# Interface substitutions in a minibinder against a SnoaL-like protein

The target was a SnoaL-like domain-containing protein from Bacteroidota.

Target sequence: MNTQQVANRLVELCRQGENMQALKELYAQDIVSKEMPGSPNEVTSGIDAVIKKSEDWYASVEEYHGGEISEPVVAENHFSCTMKMDCTFKEQGRMQIEEVCVYKVNDGKITEEQFFYSMPN

Starting binder sequence: EFTLEDYNSPGFRAARLEVARQLRENPKAMQAVAKENLGDKAGNPMIYRVFMQQLGRALDDDPEVLIRLAKRRGLSPEEFVAAQARVVARAQ

Modelled complex:
């Protein structure tokens, strides 16, 4: 798959709620996942660690109320999209979150991802 | 019963907004507050992010979120804000 095909497939799976399938199907074994600078465990390396991070996240959600994912924007071996979610969290209650997601593709797999969002300041 | 008037009382407003200001200025204070409230889960950056965004709303303009966060800790809203202020002060 080329970068556009990976981007389209990722967005398709995520729109269907198949986020864990997207990790299994599209992510490289040596994936590097990055959060905002200064975050605890800002960098997570390897597919098993990324899966664990995602599982813990989904376990923290009591109810999903909806969301939106933009069409992907592709440039060479990178693509980006925005993701919005309206969730009730078990410990924090209901909130709406949104982020910019940037992905690097190599040999038809996502090898790097980075998420951008605002923190309280 | 904790009211919107209590939330906006001058003393309490000053206390909660001072905590918010110190969190914005100090990444160590942010991590210390997250660890105090989330324990080991503070190491998950996605869970950390959600808590810190909710805390920001609670301190800035949302008394319902503040009541919920305090209740999960077994504290009144006033006790909760004071507890965060102490954590922030120790992280200085």
């Amino acid at each position: 798959m080329n970068t556009q095909q990976v981007a389209n497939r990722l967005v398709e799976l995520c729109r269907q709620g198949e986020n864990m399938q997207a990790l299994k199907e599209l992510y490289a074994q040596d994936i590097v996942s990055k959060e905002m600078p200064g975050s605890p465990n800002e960098v997570t390396s390897g597919i098993d660690a990324v899966i664990k991070k995602s599982e813990d996240w989904y376990a923290s959600v009591e109810e999903y109320h909806g969301g939106e994912i933009s069409e992907p924007v592709v440039a060479e071996n990178h693509f980006s999209c925005t993701m919005k979610m309206d969730c009730t969290f078990k410990e924090q209650g209901r909130m709406q979150i949104e982020e910019v997601c940037v992905y690097k593709v190599n040999d038809g797999k996502i090898t790097e991802e980075q998420f951008f969002y605002s923190m309280p300041n | 019963e904790f009211t919107l008037e209590d939330y906006n009382s001058p003393g309490f407003r000053a206390a909660r907004l001072e905590v918010a200001r110190q969190l914005r200025e100090n990444p160590k204070a942010m991590q210390a507050v997250a660890k105090e409230n989330l324990g080991d889960k503070a190491g998950n950056p996605m869970i950390y992010r959600v808590f810190m965004q909710q805390l920001g709303r609670a301190l800035d303009d949302d008394p319902e979120v503040l009541i919920r966060l305090a209740k999960r800790r077994g504290l009144s809203p006033e006790e909760f804000v004071a507890a965060q202020a102490r954590v922030v002060a120790r992280a200085q």

All structures and binding outcomes described here were computed, not measured.

## Binder helix 4 and its surroundings

The first step made Arg24→Gln + Gln53→Arg in the binder, which raised predicted affinity relative to the starting design. Position 24, in helix 2, still touched target Asn121 but lost its hydrogen bond to that backbone. In helix 4, Arg53 lay against target Met95 and bonded to the Ser118 backbone, as glutamine had. These contacts did not explain the gain. The variant became the baseline.

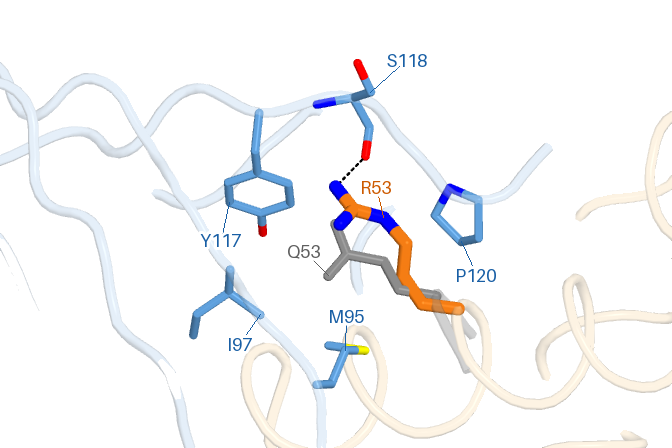
Gln53→Arg, with the old side chain in gray, the new one in orange, and target residues including Met95 and Ser118 in blue. Here and below, any dashes link polar atoms that lie close in one sampled model; the text goes by what most predictions agree on, which may be fewer bonds.

Variant Gly43→Trp + Met46→Phe was predicted to be strongly affinity-lowering and was discarded. The backbone of loop residue Gly43 had bonded to target Asn41, while Met46 in helix 4 had rested against target Lys53 and Trp57. The variant could not be placed reliably on the target, so the cause remained unclear.

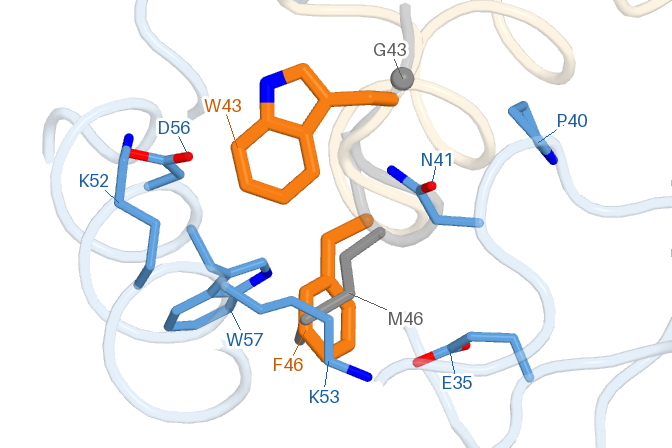
Gly43→Trp + Met46→Phe near target Asn41, Lys53 and Trp57.

In mutant Met46→Tyr, modelled binding was diminished, and the baseline stood. Tyrosine kept the contact with target Trp57 but not with Lys53. Binder Asn44 lost its bond to the target Lys53 backbone, and binder Val50 lost touch with Trp57, suggesting that the rigid ring disturbed its neighbours.

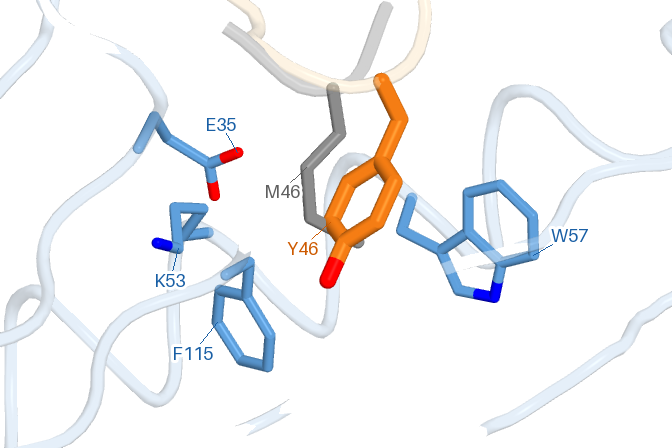
Met46→Tyr among target Glu35, Lys53, Trp57 and Phe115.

With Gln24→Arg + Met46→Arg on the binder, predicted binding went up, and both were carried forward. The restored Arg24 only grazed target Asn121. Arg46 kept methionine's packing against target Trp57 and added salt bridges to target Glu35 and Glu99, while binder Arg68 paired with target Glu62. A long, positive side chain plausibly suited this aromatic and acidic site, although the step did not separate the two substitutions.

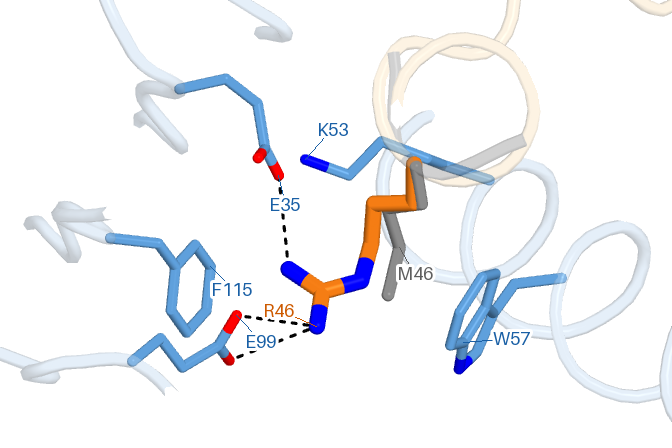
Met46→Arg among target Glu35, Trp57 and Glu99.

## The target's Gln92–Met95 stretch and C-terminal tail

Leu38→Pro + Gln54→Ala lowered predicted affinity and was dropped. Leu38 in helix 3 had only brushed target Gln92, and proline made no stable contact. In helix 4, Ala54 still touched Gln92 but gave up glutamine's bonds to the target Gln92 and Arg94 backbones and its packing against Met95. Either those losses or proline's tendency to break helices could have been responsible.

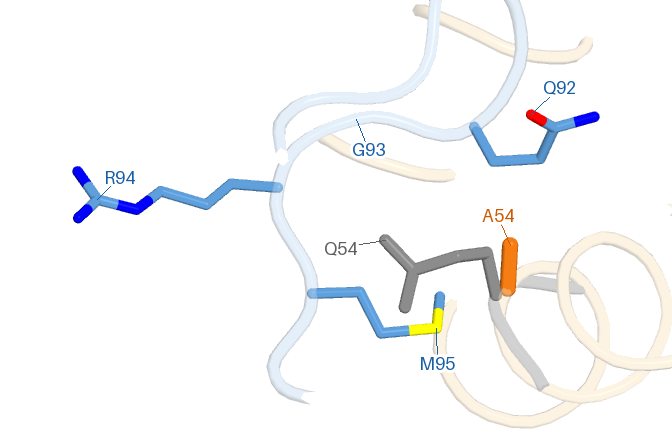
Gln54→Ala beside target Gln92, Arg94 and Met95.

Variant Arg53→Gln was computed to be strongly affinity-lowering, so Arg53 stayed. Both side chains contacted target Met95 and the Ser118 backbone, leaving no local explanation. Elsewhere, binder Arg68 lost its salt bridge to target Glu62, and binder Phe51 and Leu69 parted from target Gln92. This single reversion showed that the predictions favored arginine here in its own right.

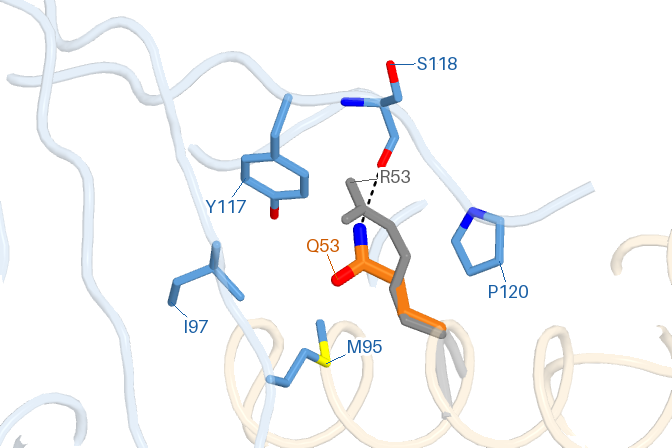
Arg53→Gln beside target Met95, Tyr117 and Ser118.

In mutant Glu25→Asp, predicted binding was roughly preserved, and the baseline was retained. Glu25 in helix 2 had made no consistent target contact, and aspartate scarcely reached target Asn121, as expected of a peripheral position.

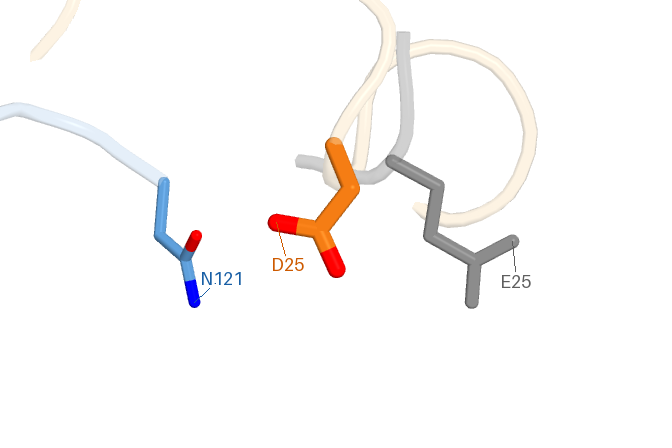
Glu25→Asp near target Asn121.

With Phe51→His on the binder, computed binding rose, giving a new baseline. Both rings lay against target Gln92 from helix 4, but histidine also formed a hydrogen bond to it. A ring with polar nitrogens probably matched the glutamine better than a purely hydrophobic one.

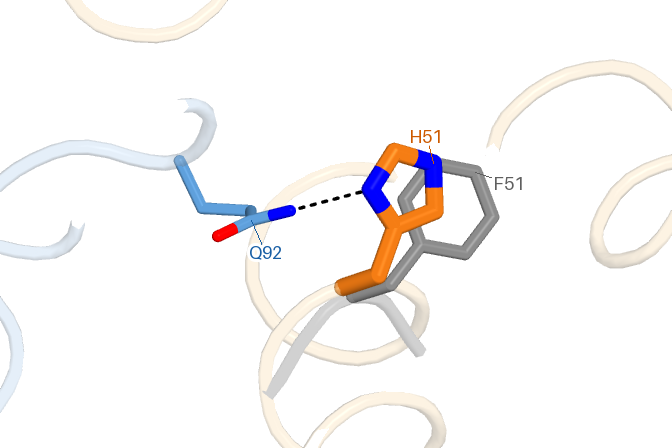
Phe51→His beside target Gln92.

## The surface around target Glu35 and Trp57

Arg24→Glu + Pro45→Gln reduced predicted affinity and was not kept. Glu24 made fuller contact with target Asn121 than arginine had. Near the start of helix 4, Gln45 exchanged proline's contact with target Lys53 for one with Ser39 and a bond to the Pro40 backbone, while binder Tyr48 lost its packing against Pro40. That rearrangement may have been costly, but the charge reversal at position 24 could also have contributed.

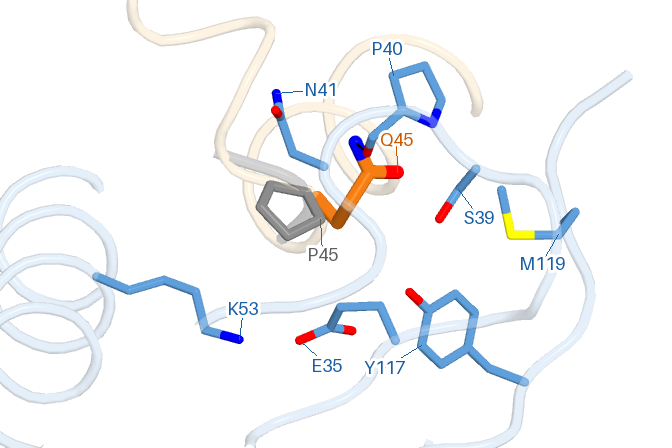
Pro45→Gln near target Glu35, Ser39, Pro40 and Lys53.

Variant Arg46→Gln + Arg72→Glu was predicted to be affinity-lowering and was set aside. In the baseline, Arg46 paired with target Glu35 and packed against Trp57 and Phe115, despite the nearby positive charge of target Lys53. Gln46 touched only Lys53 and Trp57. In helix 5, Glu72 stayed against target Glu91 but lost arginine's bond to the Lys90 backbone. Removing either positive charge near target acids could have hurt.

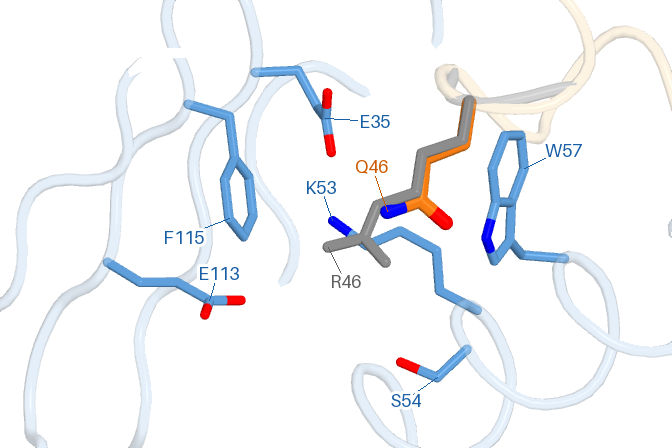
Arg46→Gln among target Glu35, Lys53, Trp57 and Phe115.

In mutant Arg46→Glu + His51→Tyr, modelled binding was greatly diminished, and neither substitution was retained. Glu46 replaced the salt bridge to target Glu35 with a close approach of two negative charges. Tyr51 touched target Gln92 without histidine's hydrogen bond. Repulsion and the missing bond were both plausible causes.

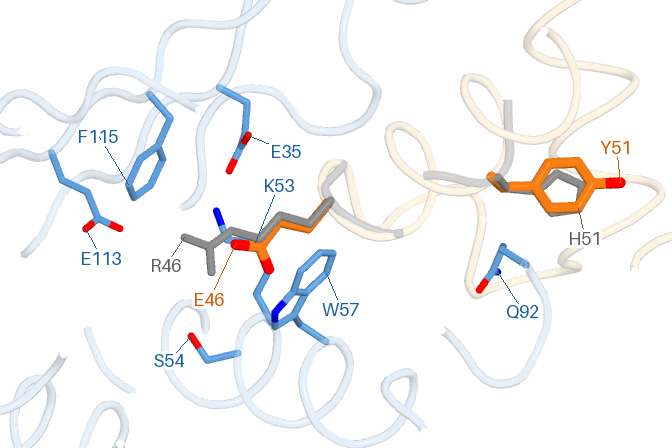
Arg46→Glu + His51→Tyr with target Glu35, Lys53, Trp57 and Gln92.

With Lys41→Tyr + Arg46→Tyr on the binder, predicted binding fell sharply, leaving the baseline unchanged. Loop residue 41 traded a salt bridge with target Glu91 for packing against Ser60 and Glu91. Tyr46 touched target Trp57 and Ile97 and bonded to Glu99, but the Glu35 salt bridge was gone, and the binder shifted on the target. The new contacts apparently did not make up for the lost charge pairs.

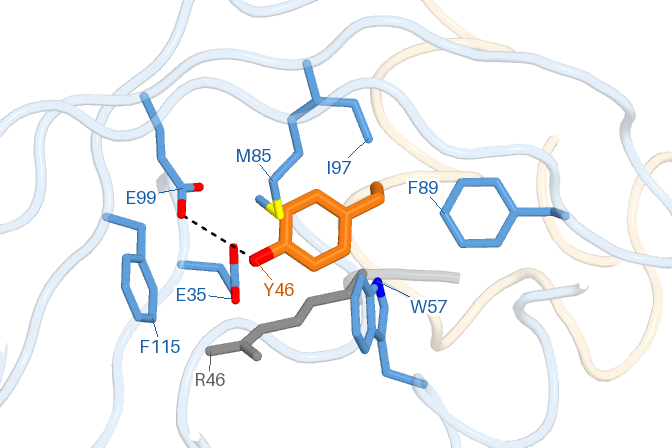
Arg46→Tyr among target Glu35, Trp57, Ile97 and Glu99.

Arg46→Val alone greatly lowered predicted affinity and was rejected. Valine touched target Lys53 and Trp57 but lacked arginine's contacts with Glu35 and Phe115. Binder Asn44 also lost its bond to the Lys53 backbone, and binder Ile47 its contact with Trp57. The short, branched side chain probably had neither the reach nor the charge for this site.

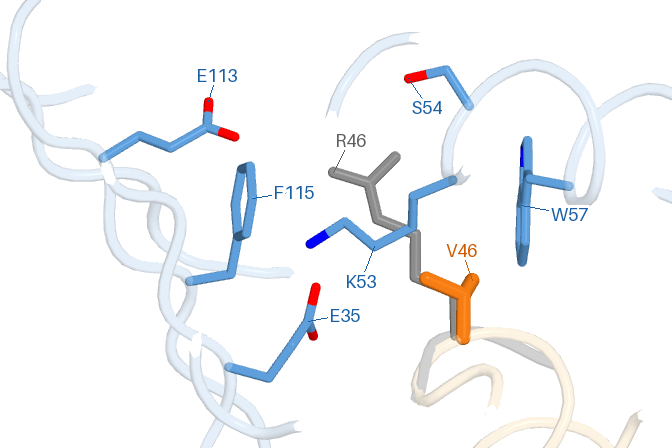
Arg46→Val among target Glu35, Lys53, Trp57 and Phe115.

Variant Pro45→Tyr was computed to be strongly affinity-lowering, so proline remained. Tyrosine kept target Glu35 and Pro40 and reached Ser39, Tyr117 and Met119, but it left Lys53, and binder Tyr48 again lost Pro40. Gln45 had shown the same losses, suggesting that compact proline fitted better than larger residues with broader contacts.

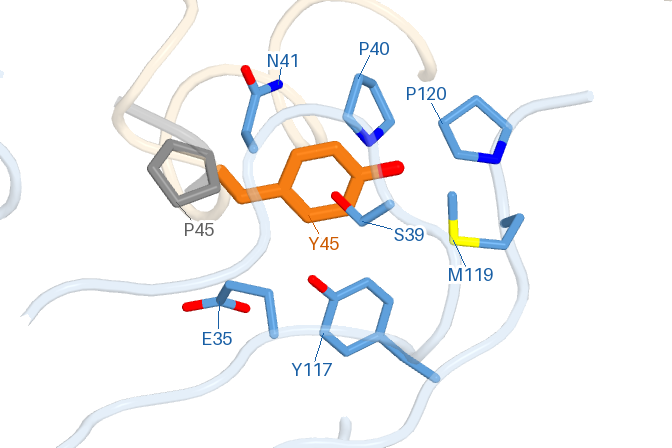
Pro45→Tyr near target Glu35, Pro40, Tyr117 and Met119.

## Contacts from binder helices 3, 4 and 5

In mutant Met30→His, predicted binding was essentially preserved, and methionine was kept. Met30 in helix 3 had rested against target Pro120 and Asn121. Histidine retained Pro120 and bonded to its backbone but left Asn121, apparently an even exchange.

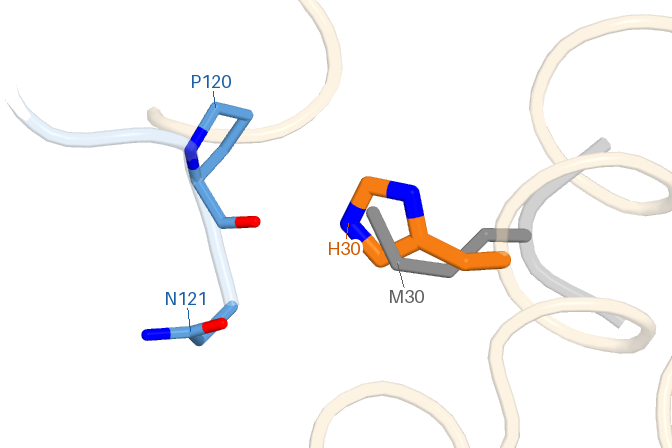
Met30→His beside target Pro120 and Asn121.

With Ile47→His + Arg68→Trp on the binder, modelled binding dropped far below the baseline, which stood. Ile47 in helix 4 had covered target Asp56, Trp57 and Ser60, whereas histidine touched only Ser60. In helix 5, Trp68 lay along target Glu91 to Gly93 but lacked arginine's salt bridge to Glu62 and its bonds to the Phe89 and Lys90 backbones. Either set of losses could have accounted for the decline.

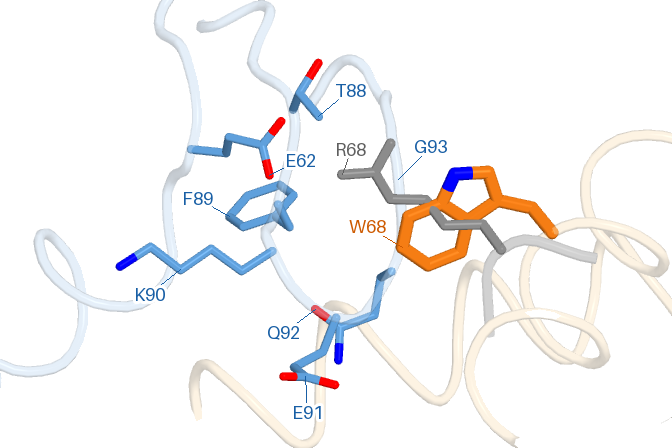
Arg68→Trp near target Glu62, Phe89, Lys90 and Glu91.

Arg46→Met + Val50→Met greatly reduced predicted affinity and was not adopted. Met46 lay against target Lys53 and Trp57 without the Glu35 salt bridge. Met50, in helix 4, touched the same target residues as valine: Trp57, Phe89, Gln92 and Met95. Binder His51 also lost its bond to Gln92. The missing charge fitted the earlier results at position 46, but crowding by Met50 could not be excluded.

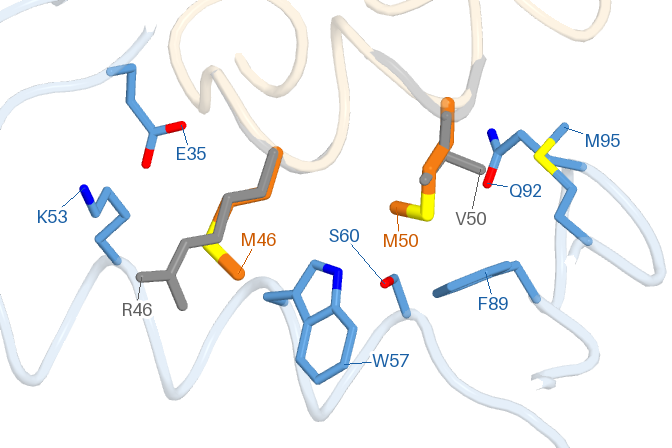
Arg46→Met + Val50→Met with target Glu35, Trp57, Phe89 and Met95.

## The interface as a whole

The best design carried Met46→Arg + Phe51→His + Gln53→Arg, with position 24 back at its original arginine. It was predicted to bind far better than the starting design, and its interface was modelled with confidence.

Final binder sequence: EFTLEDYNSPGFRAARLEVARQLRENPKAMQAVAKENLGDKAGNPRIYRVHMRQLGRALDDDPEVLIRLAKRRGLSPEEFVAAQARVVARAQ

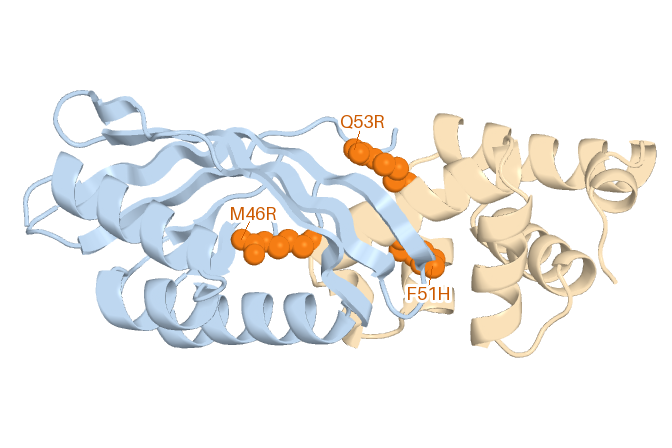
The final complex, with the target in pale blue, the binder in pale orange, and side chains that differ from the start as orange spheres.

The predictions favored an interface carried by binder helix 4. Single substitutions supported arginine at position 46, pairing with target Glu35 and lying against Trp57 and Phe115, and histidine at 51, bonding to target Gln92. They also supported compact proline at 45 and arginine at 53, although local contacts did not explain the latter.

Evidence for other binder positions came from paired substitutions and was less certain. It pointed to glycine at 43, branched hydrophobic residues at 47 and 50 against target Trp57, and glutamine at 54 for bonds to the target backbone. It also favored positive side chains at 41, 68 and 72, facing target Glu62 and the stretch from Phe89 to Glu91. Binder Arg49 paired with target Glu99 but was never varied, while positions 25 and 30 tolerated the changes tried.

Overall, the predictions favored keeping salt bridges and hydrogen bonds over adding bulk, and avoiding neutral or acidic residues at binder position 46, large residues at 45, and aromatic rings in place of charge pairs.